Reading an antibody interface on a bacterial DUF2283 protein

The starting design is an antibody Fv that sits across the strands and neighboring loops of its target, a bacterial DUF2283 domain-containing protein.

Target: MTIEYSKEADAIYVYFKEEFVAKSKEIEDGVVIDFDEKGQLIGIEVLDVSQRFSLSDIVNVNIENLPVEAVSK

Starting design: VH: EVQLVESGGGLVKPGGSLKLSCAASGFTVSTYRMSWVRQSPEKRLEWVATITGGDGSTYYPDSVKGRFTISRDNAKNTLYLQMSSLRSDDTAIYYCTRDYADHNIYAYWGQGTILTVSS VL: DIVVTQSPKFMSTSAGDRVSITCKARQDISILLNWYQQKPGQSPKLLIYRAKFRLTGVPDRFTGSGSGTDFTLTISSVQSEDVADYFCQQGIGEFSTFGAGTKLELK

A model of the two together, with the target as the first chain:
Amino acid sequence: MTIEYSKEADAIYVYFKEEFVAKSKEIEDGVVIDFDEKGQLIGIEVLDVSQRFSLSDIVNVNIENLPVEAVSK
Amino acid sequence: EVQLVESGGGLVKPGGSLKLSCAASGFTVSTYRMSWVRQSPEKRLEWVATITGGDGSTYYPDSVKGRFTISRDNAKNTLYLQMSSLRSDDTAIYYCTRDYADHNIYAYWGQGTILTVSS
Amino acid sequence: DIVVTQSPKFMSTSAGDRVSITCKARQDISILLNWYQQKPGQSPKLLIYRAKFRLTGVPDRFTGSGSGTDFTLTISSVQSEDVADYFCQQGIGEFSTFGAGTKLELK
């Protein structure tokens, strides 16, 4: 999973997988979900990030309750 | 800041070959989907090649498939377009592009390099 | 390939006028349509993506709308710096196609 901020779009994109987009849907104002040709989630875009959040709200990512095997080498 | 600088254009006879380069800065070429888009003398825009970030899968339209090869050199942070069996209708300005969000959204363009195919 | 048909080919208008450029796809492309501006001697520049989202720095007089097959770029009050060629582009799947372009001039 990759999180990308774009200054040009003032948007955050969360990538769950790399696929070509077959369909996109704006589910809320400035929130877009991308789907592949099988209808599976590719990623989520949130626009107007500078107006919605402070940078500190989005740079501190916590993933809780992950299995130790999943994160350890 | 993202920058793309194309080079290697020139005059080539029909049937000839040429390799274009695109020097990238401000990002790592292997991370993002990148493409070549050309513009004819009539100003028509045509996508001609894509390489995906990560695994580097390549895609081409039928007009150039088998004749053009997109590639990259990650050590040089450079994208390439190898062209062969060139025709007069390949005459165009060739632009290097990088996607926003890897979705065929051409957010970044170089200045272009000119290929002329003429007898 | 998904053909996109752009109209008009040429537009001559007065400063302050409202103008519209249309792009029609032969099949449903969802909201996956982008608009580019190209001024004389320059590379194309992305204005609007996903049918309606403006990049930062693009004036709000530029508005994109549509979904499915019919898309419109509207300039609510044309300025002299808007003299350019405009292109739509669909980006569904691995293939990309451009409209033929619209040349906007001032009288």
């Amino acid at each position: 999973m990759t999180i990308e901020y774009s200054k040009e779009a003032d948007a955050i994109y969360v990538y769950f997988k790399e696929e070509f987009v077959a369909k996109s849907k704006e589910i809320e104002d400035g929130v877009v979900i991308d789907f592949d040709e099988k209808g599976q989630l590719i990623g989520i875009e949130v626009l107007d990030v500078s107006q919605r959040f402070s940078l500190s709200d989005i740079v501190n990512v916590n993933i809780e309750n992950l299995p130790v095997e999943a994160v350890s080498k | 800041e993202v920058q793309l600088v194309e080079s290697g254009g020139g005059l080539v006879k029909p049937g000839g070959s040429l390799k274009l380069s695109c020097a990238a800065s401000g990002f790592t070429v292997s991370t993002y989907r990148m493409s070549w888009v050309r513009q004819s003398p009539e100003k028509r825009l045509e996508w001609v090649a894509t390489i995906t970030g990560g695994d580097g899968s390549t895609y081409y339209p039928d007009s150039v498939k088998g004749r053009f090869t997109i590639s990259r050199d990650n050590a040089k942070n450079t994208l390439y377009l190898q062209m062969s069996s060139l025709r007069s209708d390949d005459t165009a300005i060739y632009y290097c592009t990088r996607d926003y969000a890897d979705h065929n959204i051409y957010a970044y363009w170089g200045q272009g390099t000119i290929l002329t195919v003429s007898s | 390939d998904i053909v996109v048909t752009q109209s008009p080919k040429f537009m001559s208008t007065s400063a302050g006028d409202r103008v519209s450029i249309t792009c029609k796809a032969r099949q449903d492309i969802s909201i996956l349509l982008n608009w580019y501006q190209q001024k004389p001697g320059q590379s194309p520049k992305l204005l609007i993506y996903r049918a309606k989202f403006r990049l930062t720095g693009v004036p709000d007089r530029f508005t994109g709308s549509g979904s499915g097959t019919d898309f419109t770029l509207t300039i609510s009050s044309v300025q002299s710096e808007d003299v350019a060629d405009y292109f739509c582009q669909q980006g569904i799947g691995e293939f990309s196609t451009f409209g033929a372009g619209t040349k906007l001039e001032l009288k």

HC and LC mark the binder's heavy and light chains, each numbered sequentially, and unprefixed residues belong to the target. HC CDR3 lies against Y13 and Y15, LC CDR1 and CDR3 follow F20 through S24, and LC CDR2 faces E26, V32, D34 and E45. All structures and binding effects here are model predictions, not experimental findings. Each variant is compared with the baseline, the best design so far.

Problem: How does HC A101S with HC D102E change affinity for the target?

Solution: It probably leaves it unchanged, so the baseline stays. In CDR3, HC A101 packs on Y13 and HC D102 on Y15, whereas their replacements only graze the target. Glutamate also keeps a negative charge in a position near the acidic E18.

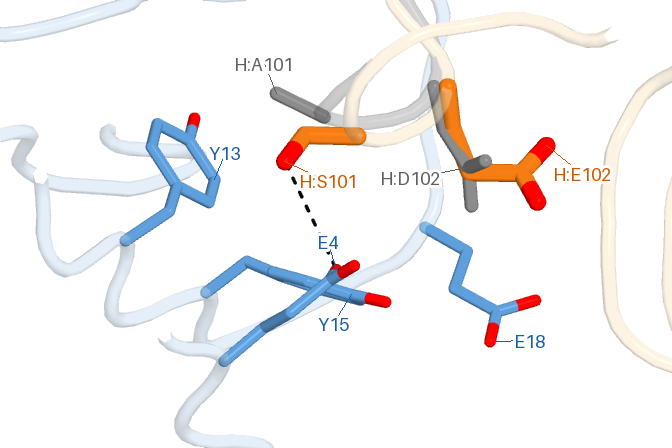
HC A101S and D102E beside E4, Y13, Y15 and E18, with old side chains gray, new ones orange and target residues blue. Only one of the repeated predictions is pictured each time, with dashes for its possible hydrogen bonds; the discussion ignores those that don't recur across predictions.

Problem: Say we engineer LC I31V and LC G93R into the binder. Gain, loss, or no real change?

Solution: No real change is predicted, and neither is kept. The shorter valine in CDR1 nearly loses touch with S24. Arginine in CDR3 preserves the backbone hydrogen bond to V21 and adds a salt bridge to E37. The effects may cancel, or both may be minor.

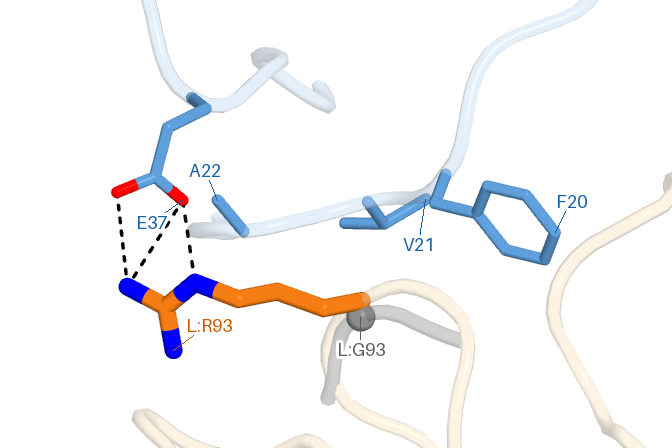
LC G93R with target residues F20, V21, A22 and E37.

Problem: Does HC A101P make this a weaker binder?

Solution: Not weaker; it is predicted to be stronger and becomes the baseline. Alanine packs only on Y13, while proline reaches Y15 too, and neighboring HC Y100 gains contact with Y13. The ring plausibly offers these aromatics more nonpolar surface while stiffening the loop.

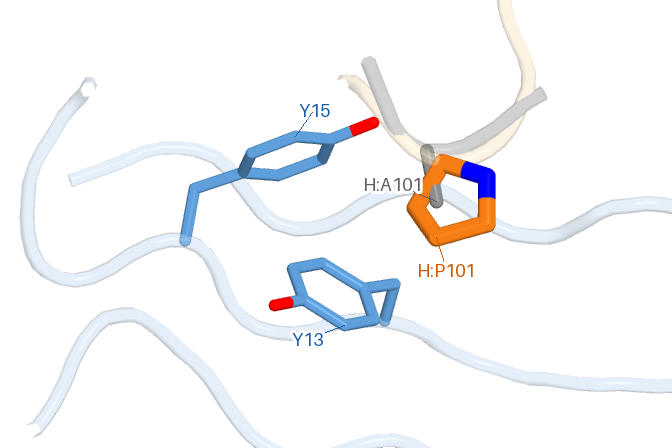
HC A101P with target residues Y13 and Y15.

Problem: If the baseline acquires LC S30R and LC I31L, which direction does binding move?

Solution: Sharply downward, most likely, and both are dropped. In the baseline, LC S30 packs on K23 and hydrogen bonds to the S24 backbone, while LC I31 rests on S24. The variant has no reliable modelled placement. Arginine beside the positive K23 is a suspect, but is not tested alone.

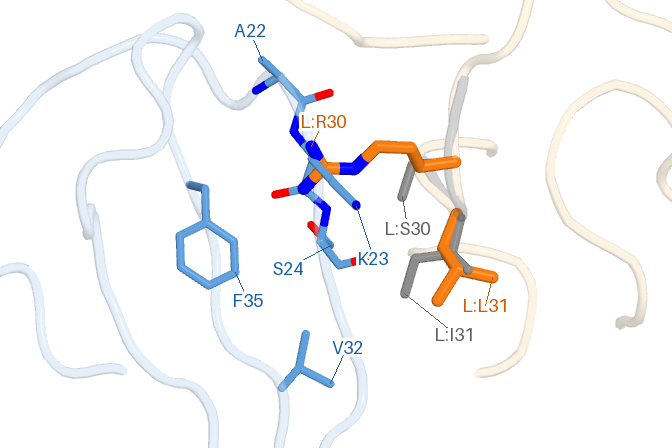
LC S30R and I31L, laid onto the earlier design's pose, with A22, K23, S24, V32 and F35.

Problem: How does LC R50L with LC K52H change affinity?

Solution: It probably lowers it greatly, so the baseline stands. In CDR2, LC R50 forms salt bridges with D34 and E45, hydrogen bonds to S24 and packs on V32, while LC K52 pairs with E26. The variant cannot be positioned confidently, plausibly because it removes two positive charges facing an acidic surface.

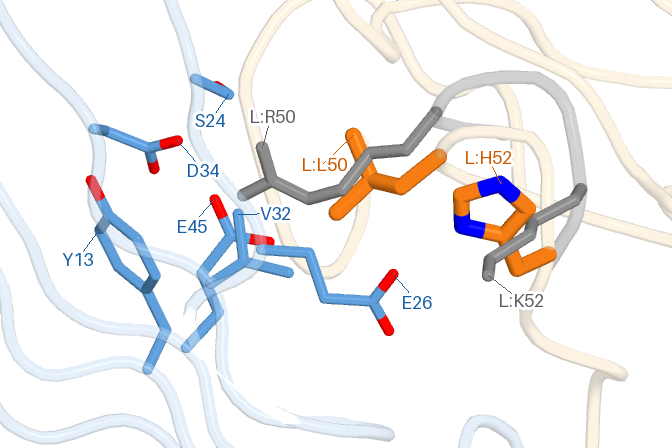
LC R50L and K52H with Y13, S24, E26, V32, D34 and E45.

Problem: Say we introduce LC R50I alone. Gain, loss, or no real change?

Solution: A large predicted loss, and it is discarded. Even with LC K52 intact, no dependable binding arrangement emerges. Isoleucine can offer nonpolar packing, but lacks the reach, charge and hydrogen bond donors with which arginine engages S24, D34 and E45.

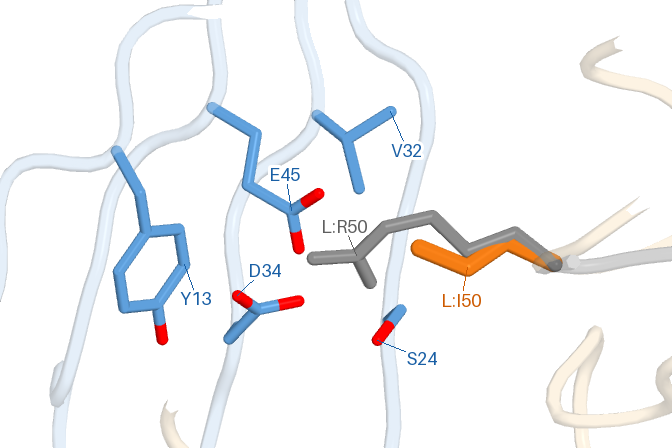
LC R50I with Y13, S24, V32, D34 and E45.

Problem: Would HC G53H weaken the binder?

Solution: Not weaker, just equivalent in the model, so glycine stays. This CDR2 position goes from brushing E18 to packing on it, with a hydrogen bond from the binder's backbone. Meanwhile HC Y100 loses contact with Y13, which may offset the addition.

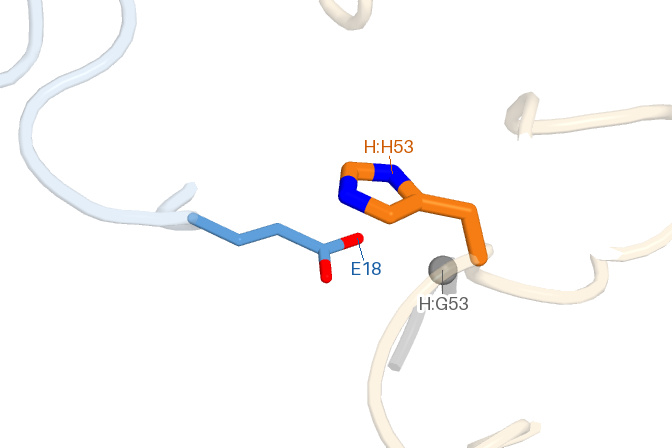
HC G53H with target residue E18.

Problem: Suppose the baseline acquires HC H103M and LC R50H, I92Y and G93M. Which way does binding move?

Solution: Far downward, most likely, and none is kept. In the baseline, HC H103 hydrogen bonds to Y13 and D34, LC I92 packs on A22, and LC G93 pairs with the V21 backbone. The variant's placement is uncertain. Losing LC R50 could suffice, given the isoleucine result, so the other substitutions cannot be judged.

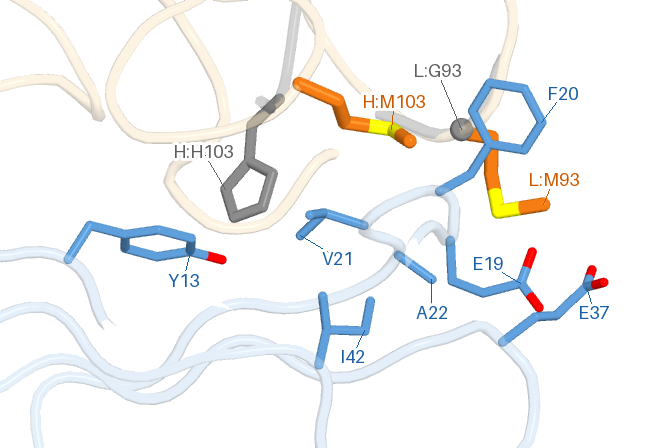
HC H103M and LC G93M with Y13, E19, F20, V21, A22, E37 and I42.

Problem: How does LC F53Y with LC L55N change affinity?

Solution: It probably lowers it, and the baseline holds. In CDR2, tyrosine keeps phenylalanine's packing on V32 and L47 and adds hydrogen bonds to E26 and the G30 backbone. Asparagine, however, gives up leucine's packing on E8 and A9, and HC Y32 and HC R98 lose hold of E4. These losses may outweigh the new bonds.

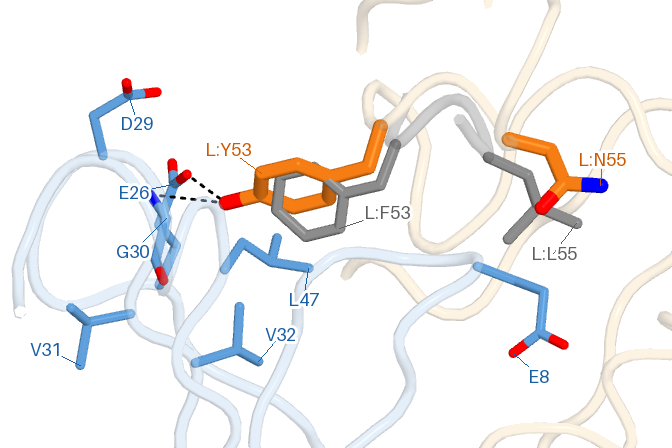
LC F53Y and L55N with E8, E26, D29, G30, V31, V32 and L47.

Problem: Say we combine HC P101Y with LC F53T, I92L and G93Y. Gain, loss, or no real change?

Solution: A predicted loss, so the set is dropped. It replaces the proline against Y13 and Y15, shrinks the aromatic on V32 and L47, and alters both residues beside V21 and A22. Without a trustworthy model of the complex, contacts cannot identify the cause.

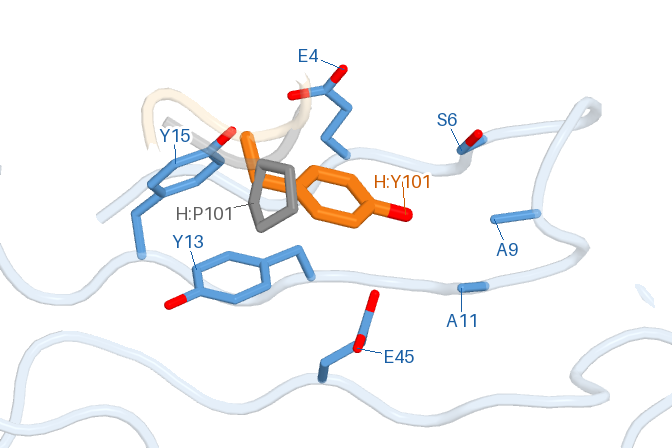
HC P101Y with E4, S6, A9, A11, Y13, Y15 and E45.

Problem: Might LC Y49L make this a weaker binder?

Solution: Not weaker, just about equal by prediction, and tyrosine stays. This framework residue packs on A9 and E45 and hydrogen bonds to E45, whereas leucine only skims them. LC CDR1 gains packing on S24 and V32, perhaps compensating.

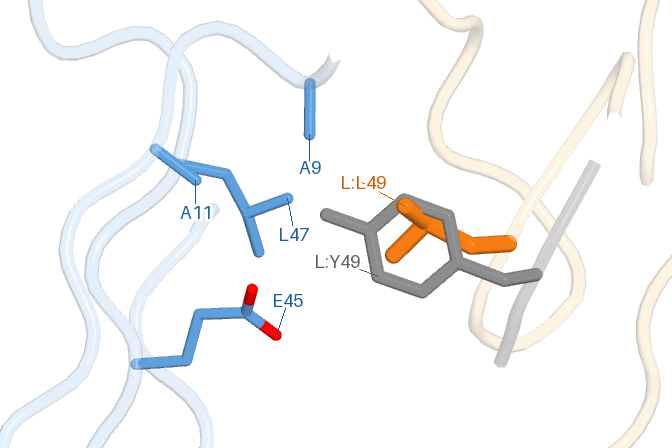
LC Y49L with A9, A11, E45 and L47.

Problem: If the baseline takes on HC D102M, where does binding go?

Solution: Upward, most likely, and this becomes the baseline. Aspartate contacts Y15 but puts a negative charge near E18. Methionine packs on Y13, Y15 and E18, although HC P101 loses contact with Y15. Since the earlier glutamate variant brings no gain, charge removal and nonpolar packing are both plausible contributors.

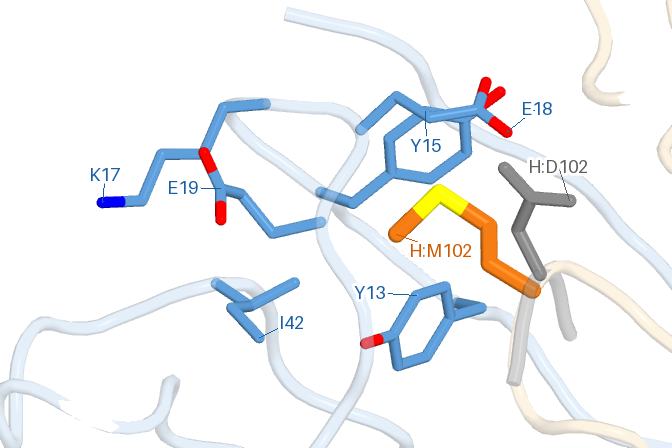
HC D102M with Y13, Y15, K17, E18, E19 and I42.

Problem: How do HC Y100L and P101F, together with LC F53Y and I92H, change affinity?

Solution: They probably raise it, and all four carry forward. HC L100 keeps contact with A9 but gives up S6 and the hydrogen bond to E45. HC F101 spreads beyond Y13 onto E4, S6, A11 and E45, perhaps using room the smaller neighbor frees. LC Y53 again bonds to E26 and G30, and LC H92 adds a hydrogen bond to the A22 backbone. No single substitution can claim the gain.

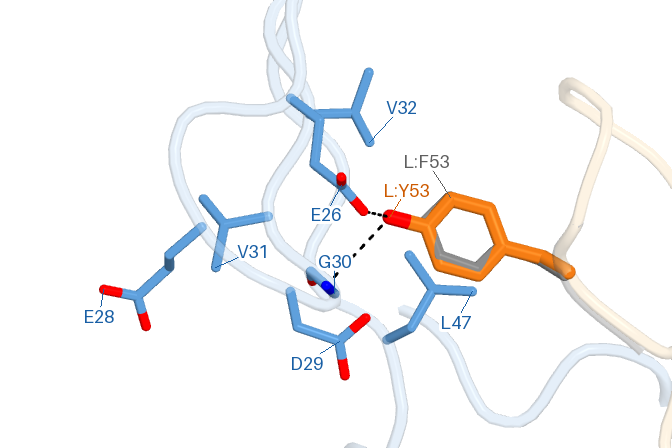
LC F53Y with E26, E28, D29, G30, V31, V32 and L47.

Problem: Say we engineer in LC S30R and LC L32I. Gain, loss, or no real change?

Solution: A large predicted loss, and neither is kept. Arginine loses serine's hydrogen bond to the S24 backbone and brings positive charge close to K23. Isoleucine keeps V21 but trades A22 for K23 and S24. Both variants containing LC S30R fare badly, which suggests charge repulsion without proving it.

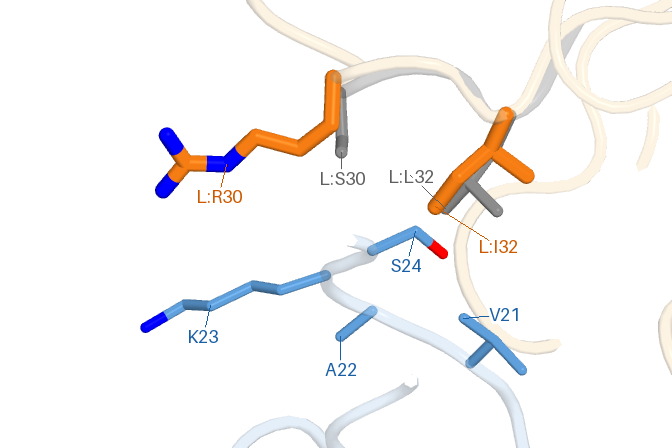
LC L32I and S30R with V21, A22, K23 and S24.

Problem: Does HC I105S with LC H92I weaken the binder?

Solution: Not weaker; stronger, the model predicts, and both are kept. HC position 105 in CDR3 has no lasting target contact before or after. The restored LC I92 packs on A22 without histidine's hydrogen bond. Elsewhere, HC R33 gains a salt bridge to E18 and a hydrogen bond to the E19 backbone, while HC H103 loses its bond to Y13. Local contacts do not explain the gain, which may reflect a shift in the loops.

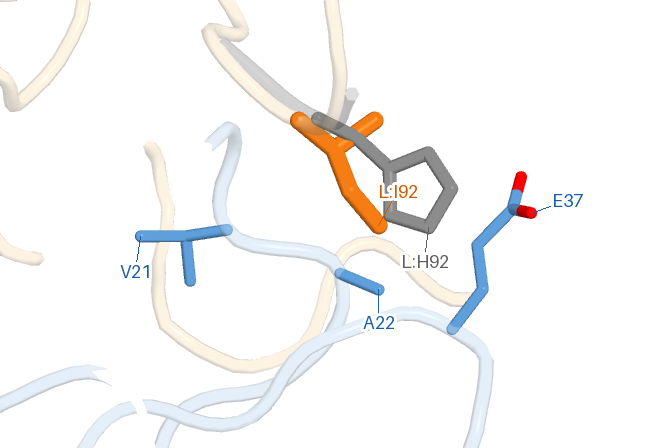
LC H92I with V21, A22 and E37.

This variant is the best overall, predicted to bind far better than the start through a confidently modelled interface. It carries HC Y100L, A101F, D102M and I105S, plus LC F53Y.

Final design: VH: EVQLVESGGGLVKPGGSLKLSCAASGFTVSTYRMSWVRQSPEKRLEWVATITGGDGSTYYPDSVKGRFTISRDNAKNTLYLQMSSLRSDDTAIYYCTRDLFMHNSYAYWGQGTILTVSS VL: DIVVTQSPKFMSTSAGDRVSITCKARQDISILLNWYQQKPGQSPKLLIYRAKYRLTGVPDRFTGSGSGTDFTLTISSVQSEDVADYFCQQGIGEFSTFGAGTKLELK

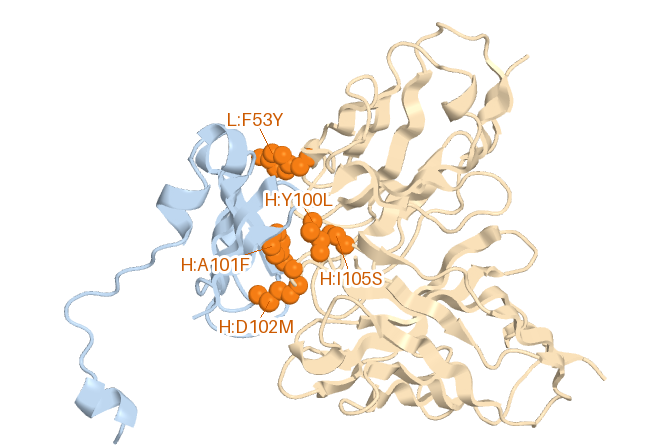
The final complex, with the target pale blue, the binder pale orange and side chains that differ from the start as orange spheres.

The predictions favor arginine at LC 50, bridging D34 and E45, with lysine at LC 52 facing nearby acids. Around Y13 and Y15 they favor nonpolar side chains at HC 101 and 102, ending with phenylalanine and methionine beside the smaller HC L100. With less direct evidence, they support an aromatic at LC 53 over V32 and L47, leucine at LC 55 against E8, and a small polar residue at LC 30 bonding to the S24 backbone. They argue against replacing LC R50, keeping an acid at HC 102 near E18, or placing a positive charge beside K23. Added salt bridges and hydrogen bonds do not by themselves ensure better predicted binding.